Mutating a minibinder against an AbiEii/AbiGii toxin family protein

The target is a nucleotidyl transferase of the AbiEii/AbiGii toxin family, from Chloroflexota: MIDATILNAFQQIYPELTNPGRKPINWAVTGSLGMVLHGMQMDIHDIDIQTDKEGAYEIERRLVRYLVKLVHFKASERIRSYFGAFEIVGIKIEVMGDMQHFLSDQQWDSPVRLESCRDWVDYADMHIPVMTLEHEAKAYQKMGRTAKAETIQNFLLKK

The starting binder is: MSLETLQRIESALEDAHDAIRARLDELVGEDSEEVKELHALARKVLQAYGITVSMIEKVEKRMRQ

The two are predicted to dock like this:
């Protein structure tokens, strides 16, 4: 069950991301909202979107009224992306373009290819692209977050 | 102001945003004065873009009446 405030915020974003009169954006929901859309149970506090670099800049323009942090290349120890942040009705929206993970062999992998790890979920009259749970589990393993990866893997075994 | 004129402004601001981001992409990883100036410029362009989009929405709403 998705909280009404989270759903309200997402319903405001969705038409901007899917507008048929504008350039298509390559995107997918990730993080806790994505896991809940796949049927997992957990609290959702923000909305996380993966995209490519071009999509991050395009989302920045389409959501300019809600802009909190300009899209910029952000790198941490384990992940890097073209990162931007927005806020709608008190809900934080984070956008990550060309997400890359730092591998155990001391190399950054290629940017995530969304079309190869994306499912489609129907919810509230929306047709939502969502990162696969298999992808999310692998991503958490790459980040050293083994407990979260195991939670997802256990859910997948019960399906 | 006409919808056509506003749409030309919108397009020009999109092009400016693209140019700024293309240069920022070349400077990934740098913490230079140029990077700081480009981010400040991008913010101004995006503010103008937001105003332009708002004006377009107002014109489009009036046309539907």
């Amino acid at each position: 069950m998705i909280d009404a405030t989270i759903l309200n915020a997402f319903q405001q974003i969705y038409p901007e991301l899917t507008n048929p009169g504008r350039k298509p954006i390559n995107w997918a929901v990730t993080g806790s909202l994505g896991m809940v859309l796949h049927g997992m149970q957990m609290d959702i506090h923000d909305i996380d979107i993966q995209t490519d670099k071009e999509g991050a800049y395009e989302i920045e323009r389409r959501l300019v009224r809600y802009l909190v942090k300009l899209v910029h290349f952000k790198a941490s120890e384990r992940i890097r992306s073209y990162f931007g942040a927005f806020e709608i009705v008190g809900i934080k929206i984070e956008v990550m373009g060309d997400m890359q993970h730092f591998l155990s062999d001391q190399q950054w992998d290629s940017p995530v290819r969304l079309e190869s790890c994306r499912d489609w979920v129907d919810y509230a009259d929306m047709h939502i692209p969502v990162m696969t749970l298999e992808h999310e589990a692998k991503a958490y393993q790459k980040m050293g977050r083994t407990a979260k990866a195991e939670t997802i893997q256990n859910f997948l075994l019960k399906k | 102001m006409s919808l056509e004129t506003l749409q030309r402004i919108e397009s020009a601001l999109e092009d400016a945003h693209d140019a700024i981001r293309a240069r920022l992409d070349e400077l990934v990883g740098e913490d230079s004065e140029e990077v700081k100036e480009l981010h400040a410029l991008a913010r101004k362009v995006l503010q103008a873009y937001g105003i332009t989009v708002s004006m377009i929405e107002k014109v489009e709403k009036r046309m539907r009446q």

All structures and binding effects here come from prediction rather than measurement.

The first candidate is A42L. The binder's Ala42, in its second helix, makes no lasting contact with the target. Is this mutation likely to gain or lose predicted affinity?

Result: Likely to gain, and A42L becomes the current lead. Leu42 reaches target Leu70, probably adding hydrophobic contact where alanine was too short. The binder's Glu14 also gains a backbone hydrogen bond with target Arg61, and its Asp25 settles against target Tyr57.

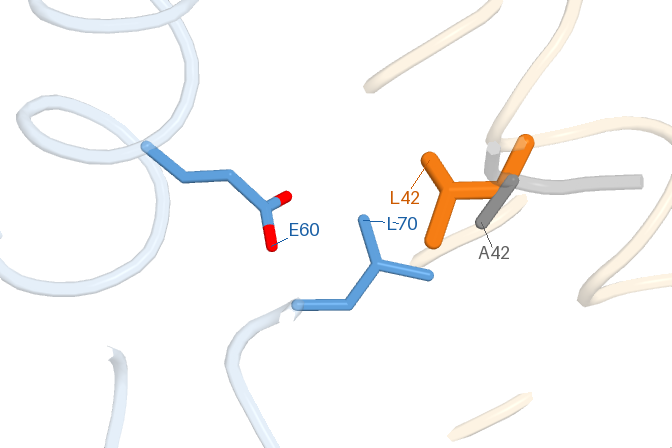
A42L beside target Glu60 and Leu70, with the old side chain gray, the new one orange and target residues blue. These views use one predicted model apiece and draw its polar contacts as dashes; the discussion ignores those that don't recur across predictions.

In the binder's first helix, Arg21 lies against target Tyr57 and Val71, forms a salt bridge with Glu60 and hydrogen-bonds to the Val71 backbone. Binder Met55 has no regular partner. Which better describes R21Y/M55E: a stronger predicted binder than the current lead, or a weaker one?

Result: A stronger one, so both mutations carry forward. Tyr21 keeps the packing and backbone bond, and both touches and hydrogen-bonds to target Glu60. The two side gains from A42L disappear. A ring with a polar tip may suit this partly greasy, partly charged site, although Glu55, which makes no contact, could contribute indirectly.

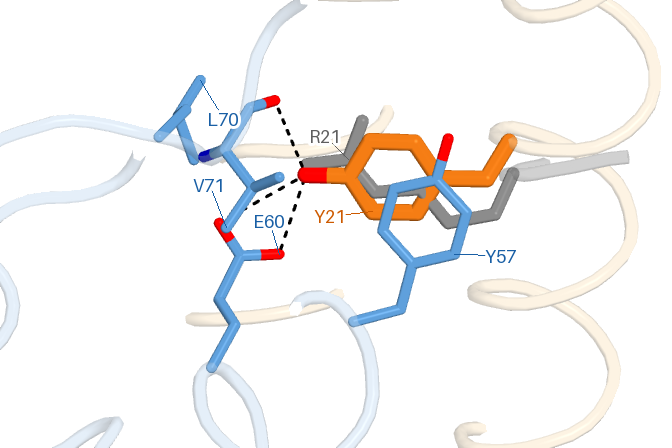
R21Y with target Tyr57, Glu60, Leu70 and Val71.

Binder Leu46 rests on target Glu60 and Val64, while binder Glu57 pairs with target Arg65. After L46K/E57D, does predicted binding go down?

Result: Yes, sharply, and no reliable bound arrangement emerges. Lysine may bury a charge against target Val64, and the shorter aspartate may miss Arg65, but their effects cannot be separated.

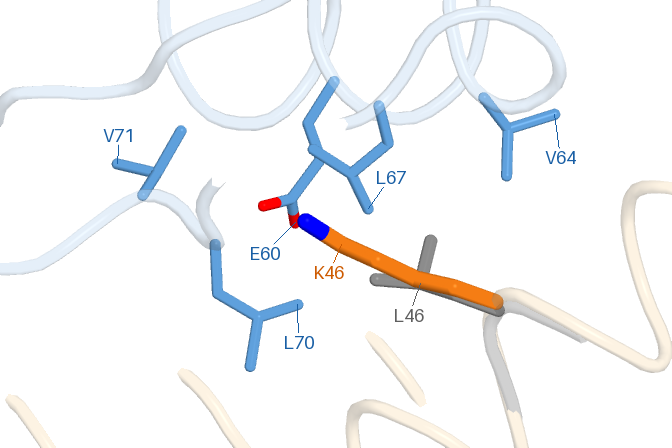
L46K, overlaid on the earlier design's pose, with target Glu60, Val64, Leu67, Leu70 and Val71.

The binder's His17, in the first helix, touches target Tyr57 and Arg61 and hydrogen-bonds to Glu60 and Arg61. Is H17R predicted to bind more tightly than the current lead?

Result: No, far less tightly, with no dependable placement on the target. This mutation acts alone, so position 17 is clearly sensitive. A long, positive side chain beside target Arg61 plausibly cannot reproduce the compact ring's hydrogen bonds.

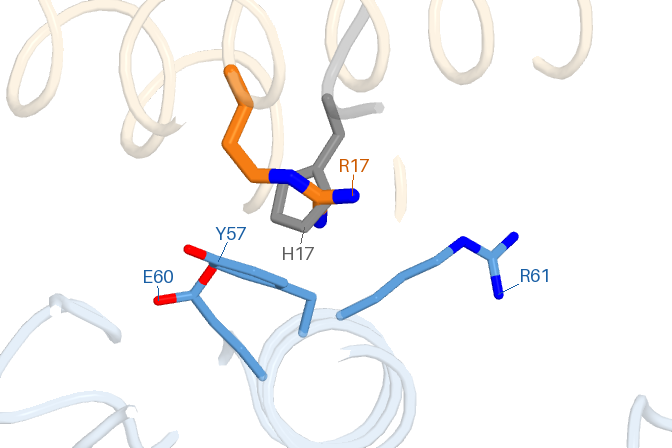
H17R with target Tyr57, Glu60 and Arg61.

Binder Asp18 forms a salt bridge with target Arg61, and binder Arg43 leans on target Leu70. True or false: D18E/R43W would favor predicted binding relative to the current lead.

Result: False; it would strongly disfavor it, and the modelled complex is too uncertain to interpret. The longer glutamate might misplace its charge, or tryptophan might fit poorly where a flexible arginine lay.

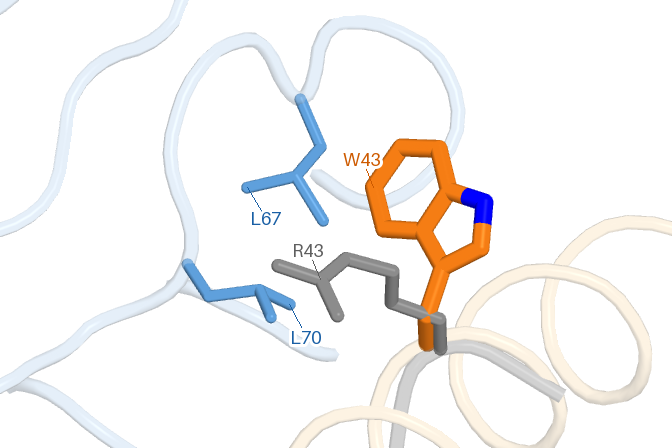
R43W, overlaid on the earlier design's pose, with target Leu67 and Leu70.

Binder Tyr21 touches target Tyr57, Glu60 and Val71 and hydrogen-bonds to the last two. Binder Gly50 only grazes target Val64. Is Y21V/G50W likely to gain or lose predicted affinity?

Result: Likely to lose. Trp50 covers target Val64 and Arg65, but Val21 retains only Tyr57. The binder also loses the Asp25 hydrogen bond to target Tyr57 and the Leu42 contact with target Leu70. The added packing apparently fails to repay these losses.

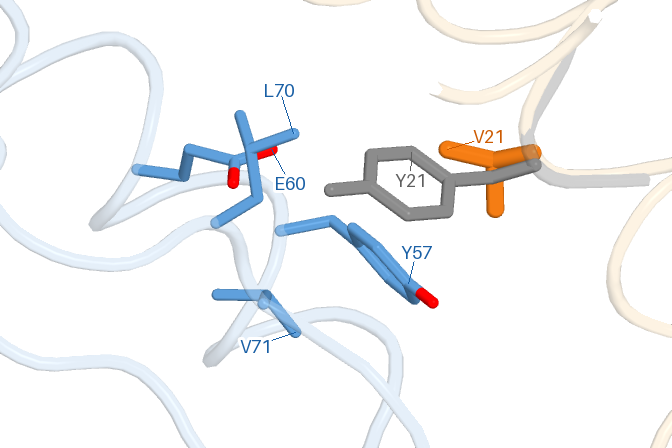
Y21V with target Tyr57, Glu60, Leu70 and Val71.

Binder His39, in the second helix, scarcely reaches target Leu70, and binder Leu46 sits on target Glu60 and Val64. Is H39E/L46Y a stronger predicted binder than the current lead, or a weaker one?

Result: A much weaker one, with no trustworthy docked position. A rigid tyrosine may crowd leucine's place, though the new negative charge at 39 could share the blame.

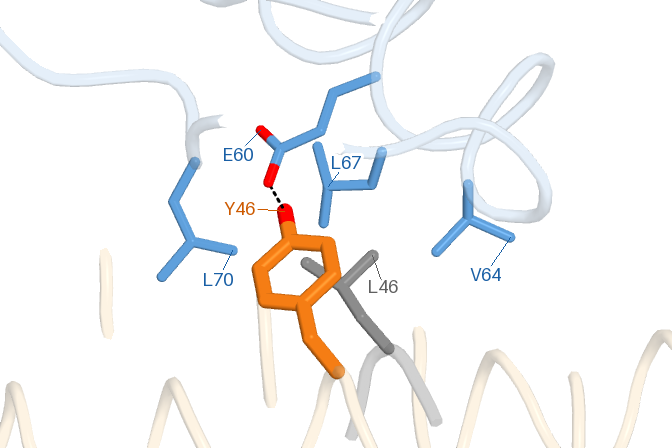
L46Y with target Glu60, Val64, Leu67 and Leu70.

The binder's Leu42 contacts target Leu70. After L42F, does predicted binding go down?

Result: Yes, steeply. Phe42 keeps target Leu70 and adds Tyr57, but binder Tyr21 loses both hydrogen bonds and its packing on target Glu60. The ring seems to displace its neighbor. Leucine beats both alanine and phenylalanine here, suggesting a space of limited size.

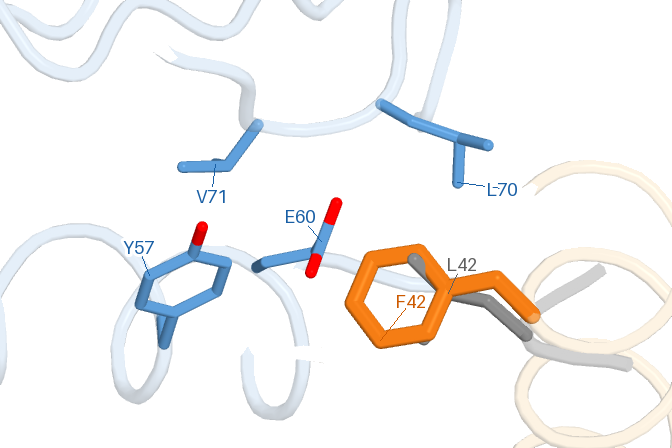
L42F with target Tyr57, Glu60, Leu70 and Val71.

Binder Glu14 forms a salt bridge with target Arg22 and lies along Arg61, while binder Arg43 touches target Leu70. Is E14D/R43V predicted to bind more tightly than the current lead?

Result: No, much less tightly. Asp14 switches to a salt bridge with target Arg61, and binder Glu10 takes over Arg22. Val43 nearly loses target Leu70, and binder Glu57 approaches the like-charged target Glu16. Shortening either side chain could cost packing, but neither is tested alone.

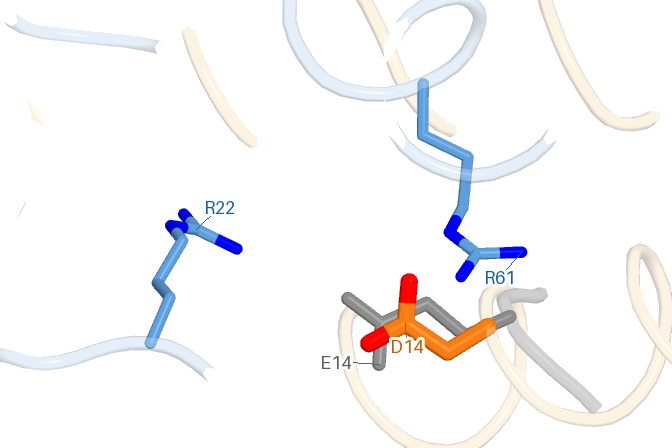
E14D with target Arg22 and Arg61.

Binder Tyr21 spans target Tyr57, Glu60 and Val71, and binder Leu46 meets target Glu60 and Val64. True or false: Y21W/L46K would favor predicted binding relative to the current lead.

Result: False; it would heavily disfavor it, leaving no credible bound model. Lys46 has now appeared in two such candidates, which casts suspicion on it and leaves Trp21 hard to judge.

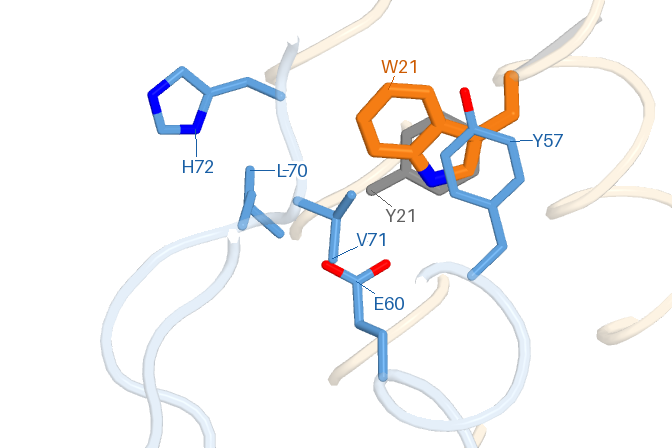
Y21W, overlaid on the earlier design's pose, with target Tyr57, Glu60, Leu70, Val71 and His72.

Binder Tyr21 hydrogen-bonds to target Glu60 and the Val71 backbone, while binder His39 just brushes target Leu70. Is Y21H/H39Y likely to gain or lose predicted affinity?

Result: Likely to gain, and this pair joins the current lead. His21 gives up the backbone bond and the packing on target Glu60, yet still hydrogen-bonds to Glu60 and touches Tyr57 and Val71. Tyr39 reaches target His72. Perhaps the smaller ring does the essential work at 21 while tyrosine extends the interface; the credit belongs to the pair.

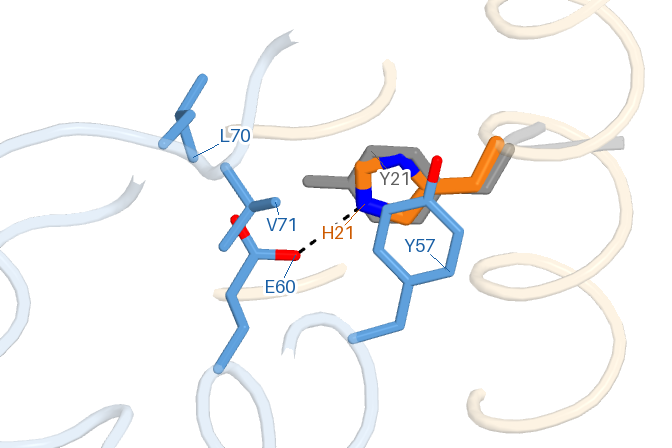
Y21H with target Tyr57, Glu60, Leu70 and Val71.

The binder's Glu14 and Glu57 form salt bridges with target Arg22 and Arg65, respectively, and Glu14 also touches target Arg61. Is E14K/E57N a stronger predicted binder than the current lead, or a weaker one?

Result: Neither; it is about equivalent and is not adopted. Both bridges vanish. Lys14 still lies on target Arg61 despite their like charges, and Asn57 has no lasting partner. These bridges probably add little, as often happens where water competes for charged groups.

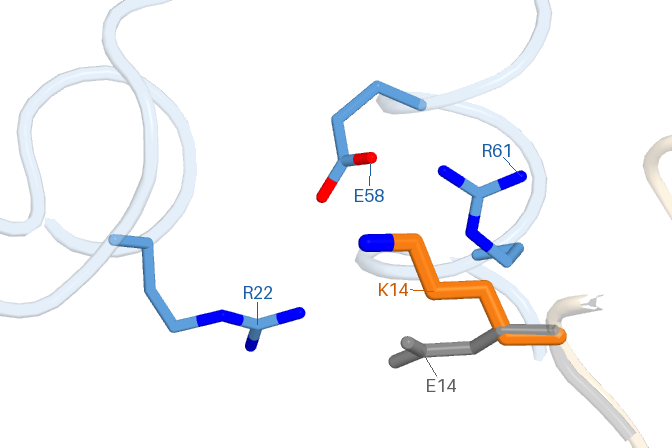
E14K with target Arg22, Glu58 and Arg61.

Binder His21 touches target Tyr57 and Val71 and hydrogen-bonds to Glu60, while binder Gly50 hardly meets target Val64. After H21R/G50A, does predicted binding go down?

Result: Yes, it goes down. Arg21 recovers the salt bridge to target Glu60 and the Val71 backbone bond, and Ala50 touches target Val64. However, binder Tyr39 leaves target His72, and binder Asp25 nears the like-charged target Glu54. These secondary changes may outweigh the new bonds.

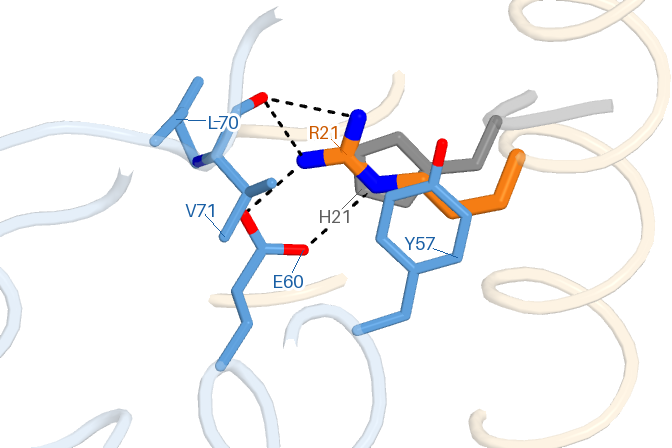
H21R with target Tyr57, Glu60, Leu70 and Val71.

Binder Glu14 engages target Arg22 and Arg61, and binder Gly50 skims target Val64. Is E14M/G50L predicted to bind more tightly than the current lead?

Result: No, about as tightly, so the lead stands. Met14 keeps target Arg61 but drops the salt bridge. Leu50 contacts target Val64 and Arg65, and binder Ser54 hydrogen-bonds to that arginine. Gains and losses may cancel, or both positions may matter little. Since leucine is tolerated at 50, bulk there seems an unlikely explanation for the previous candidate's decline.

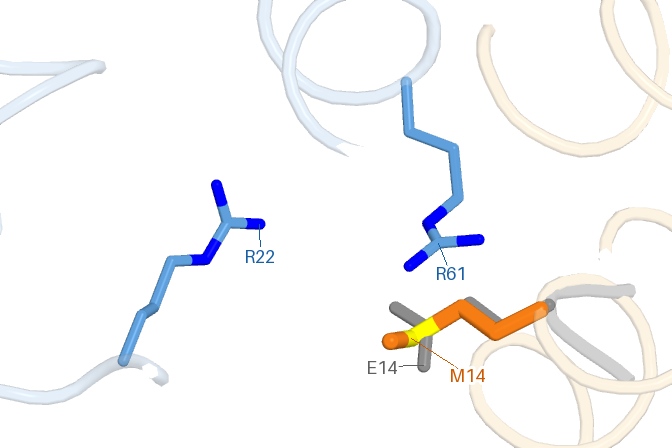
E14M with target Arg22 and Arg61.

In the binder's second helix, Leu46 touches target Glu60 and Val64, and Tyr49 covers target Arg61 and Val64. True or false: L46F/Y49A would favor predicted binding relative to the current lead.

Result: False; it would greatly disfavor it. Phe46 adds target Arg61, Leu67 and Leu70 to its contacts, but Ala49 retains only a faint touch on Val64. Losing the tyrosine's cover, crowding at 46, or both could be responsible.

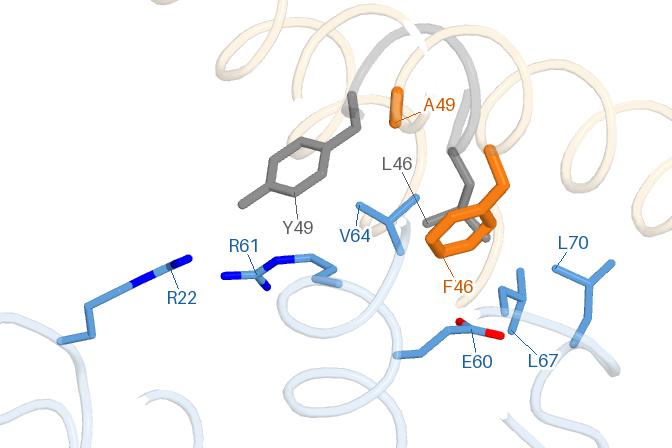
L46F/Y49A with target Arg22, Glu60, Arg61, Val64, Leu67 and Leu70.

Binder Asp25 touches target Lys53 and Tyr57, with a salt bridge to the first and a hydrogen bond to the second. Binder Tyr49 lies over target Arg61 and Val64. Is D25W/Y49W likely to gain or lose predicted affinity?

Result: Likely to lose a great deal. Trp25 abandons both partners for target Tyr82. Trp49 leaves target Val64 and meets Arg22, Arg61 and Arg62, while binder Glu10 pairs with Arg22. The large rings find new surfaces, but these seemingly cannot replace the original polar bonds and packing.

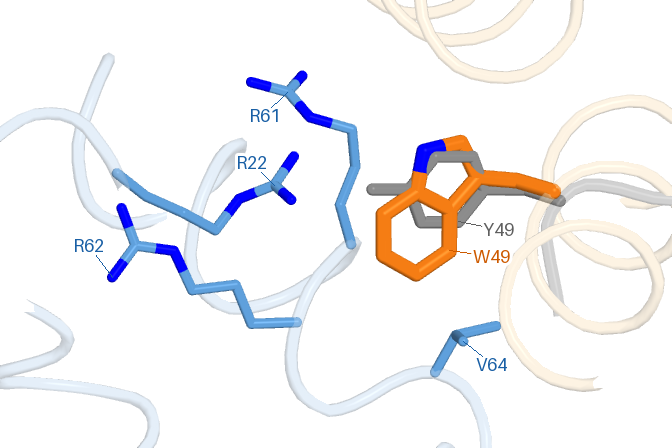
Y49W with target Arg22, Arg61, Arg62 and Val64.

Val28, in the loop between the binder's helices, touches target Phe73, and binder Leu46 rests on target Glu60 and Val64. Is V28I/L46M a stronger predicted binder than the current lead, or a weaker one?

Result: Neither; it is roughly equivalent, and the lead is retained. Ile28 adds target Tyr82 and Met46 adds target Leu67 and Leu70, while binder Glu57 approaches the like-charged target Glu16. Flexible, nonpolar methionine appears to fit at 46, although the extra contacts bring no net benefit.

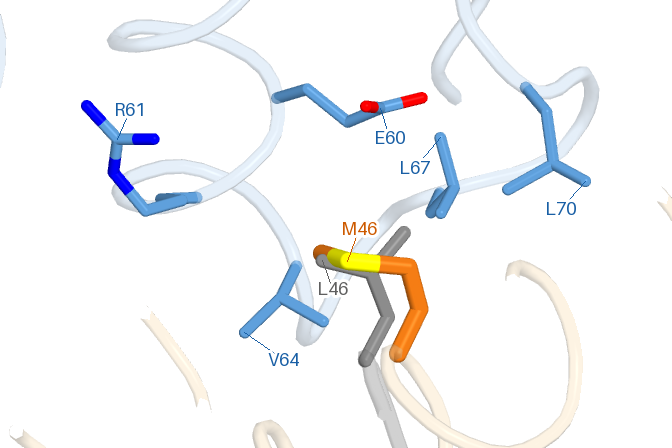
L46M with target Glu60, Arg61, Val64, Leu67 and Leu70.

Binder His17 lies against target Tyr57 and Arg61 and hydrogen-bonds to Glu60 and Arg61. After H17M, does predicted binding go down?

Result: Yes, it falls. Met17 keeps only the packing on target Arg61, and binder His21 loses target Val71. With arginine also worse here, histidine's compact shape and ability to both donate and accept hydrogen bonds probably matter.

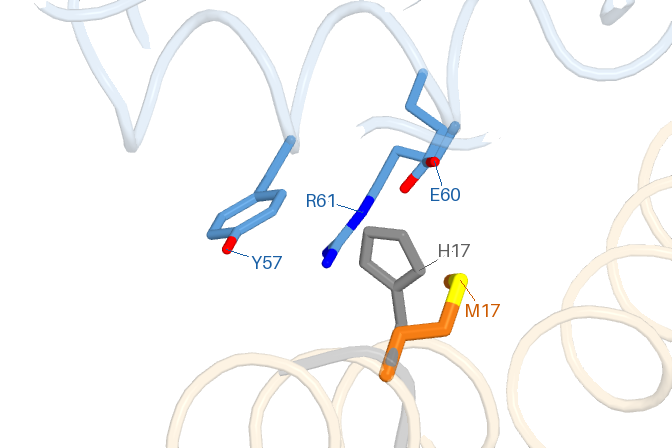
H17M with target Tyr57, Glu60 and Arg61.

The best design overall carries A42L/R21H/H39Y/M55E. It has a confidently modelled interface and is predicted to bind far better than the starting binder: MSLETLQRIESALEDAHDAIHARLDELVGEDSEEVKELYALLRKVLQAYGITVSEIEKVEKRMRQ

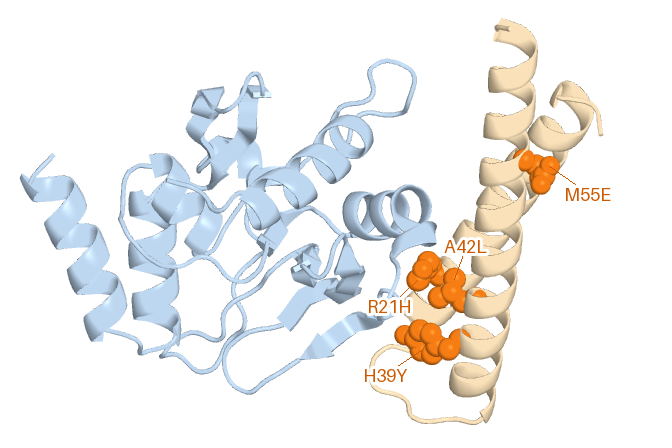
The whole final complex, with the target pale blue, the binder pale orange and side chains that differ from the start as orange spheres.

The predictions favor a binder that meets target Tyr57, Glu60 and Arg61 with well-fitted polar side chains. Histidine is preferred at binder position 17, and a ring that can hydrogen-bond, histidine or tyrosine, suits 21. Binder Asp18 and Asp25, paired with target Arg61 and Lys53, look worth keeping, though each is only replaced alongside another mutation.

Against target Val64 and Leu70, the predictions favor medium-sized nonpolar residues: leucine at binder position 42, and leucine or methionine at 46. The binder's Tyr39 on target His72, Arg43 on Leu70 and Tyr49 over Arg61 and Val64 complete this face, again with evidence only from paired changes. Valine or isoleucine at 28 serves for target Phe73. The salt bridges from binder positions 14 and 57 appear dispensable, and enlarging 50 shows no net gain.

The clearest things to avoid are arginine or methionine at 17 and phenylalanine at 42. Every candidate with lysine or an aromatic ring at 46 also fares badly. Throughout, added contacts bring no predicted gain when they come at the cost of the hydrogen bonds around target Tyr57 and Glu60.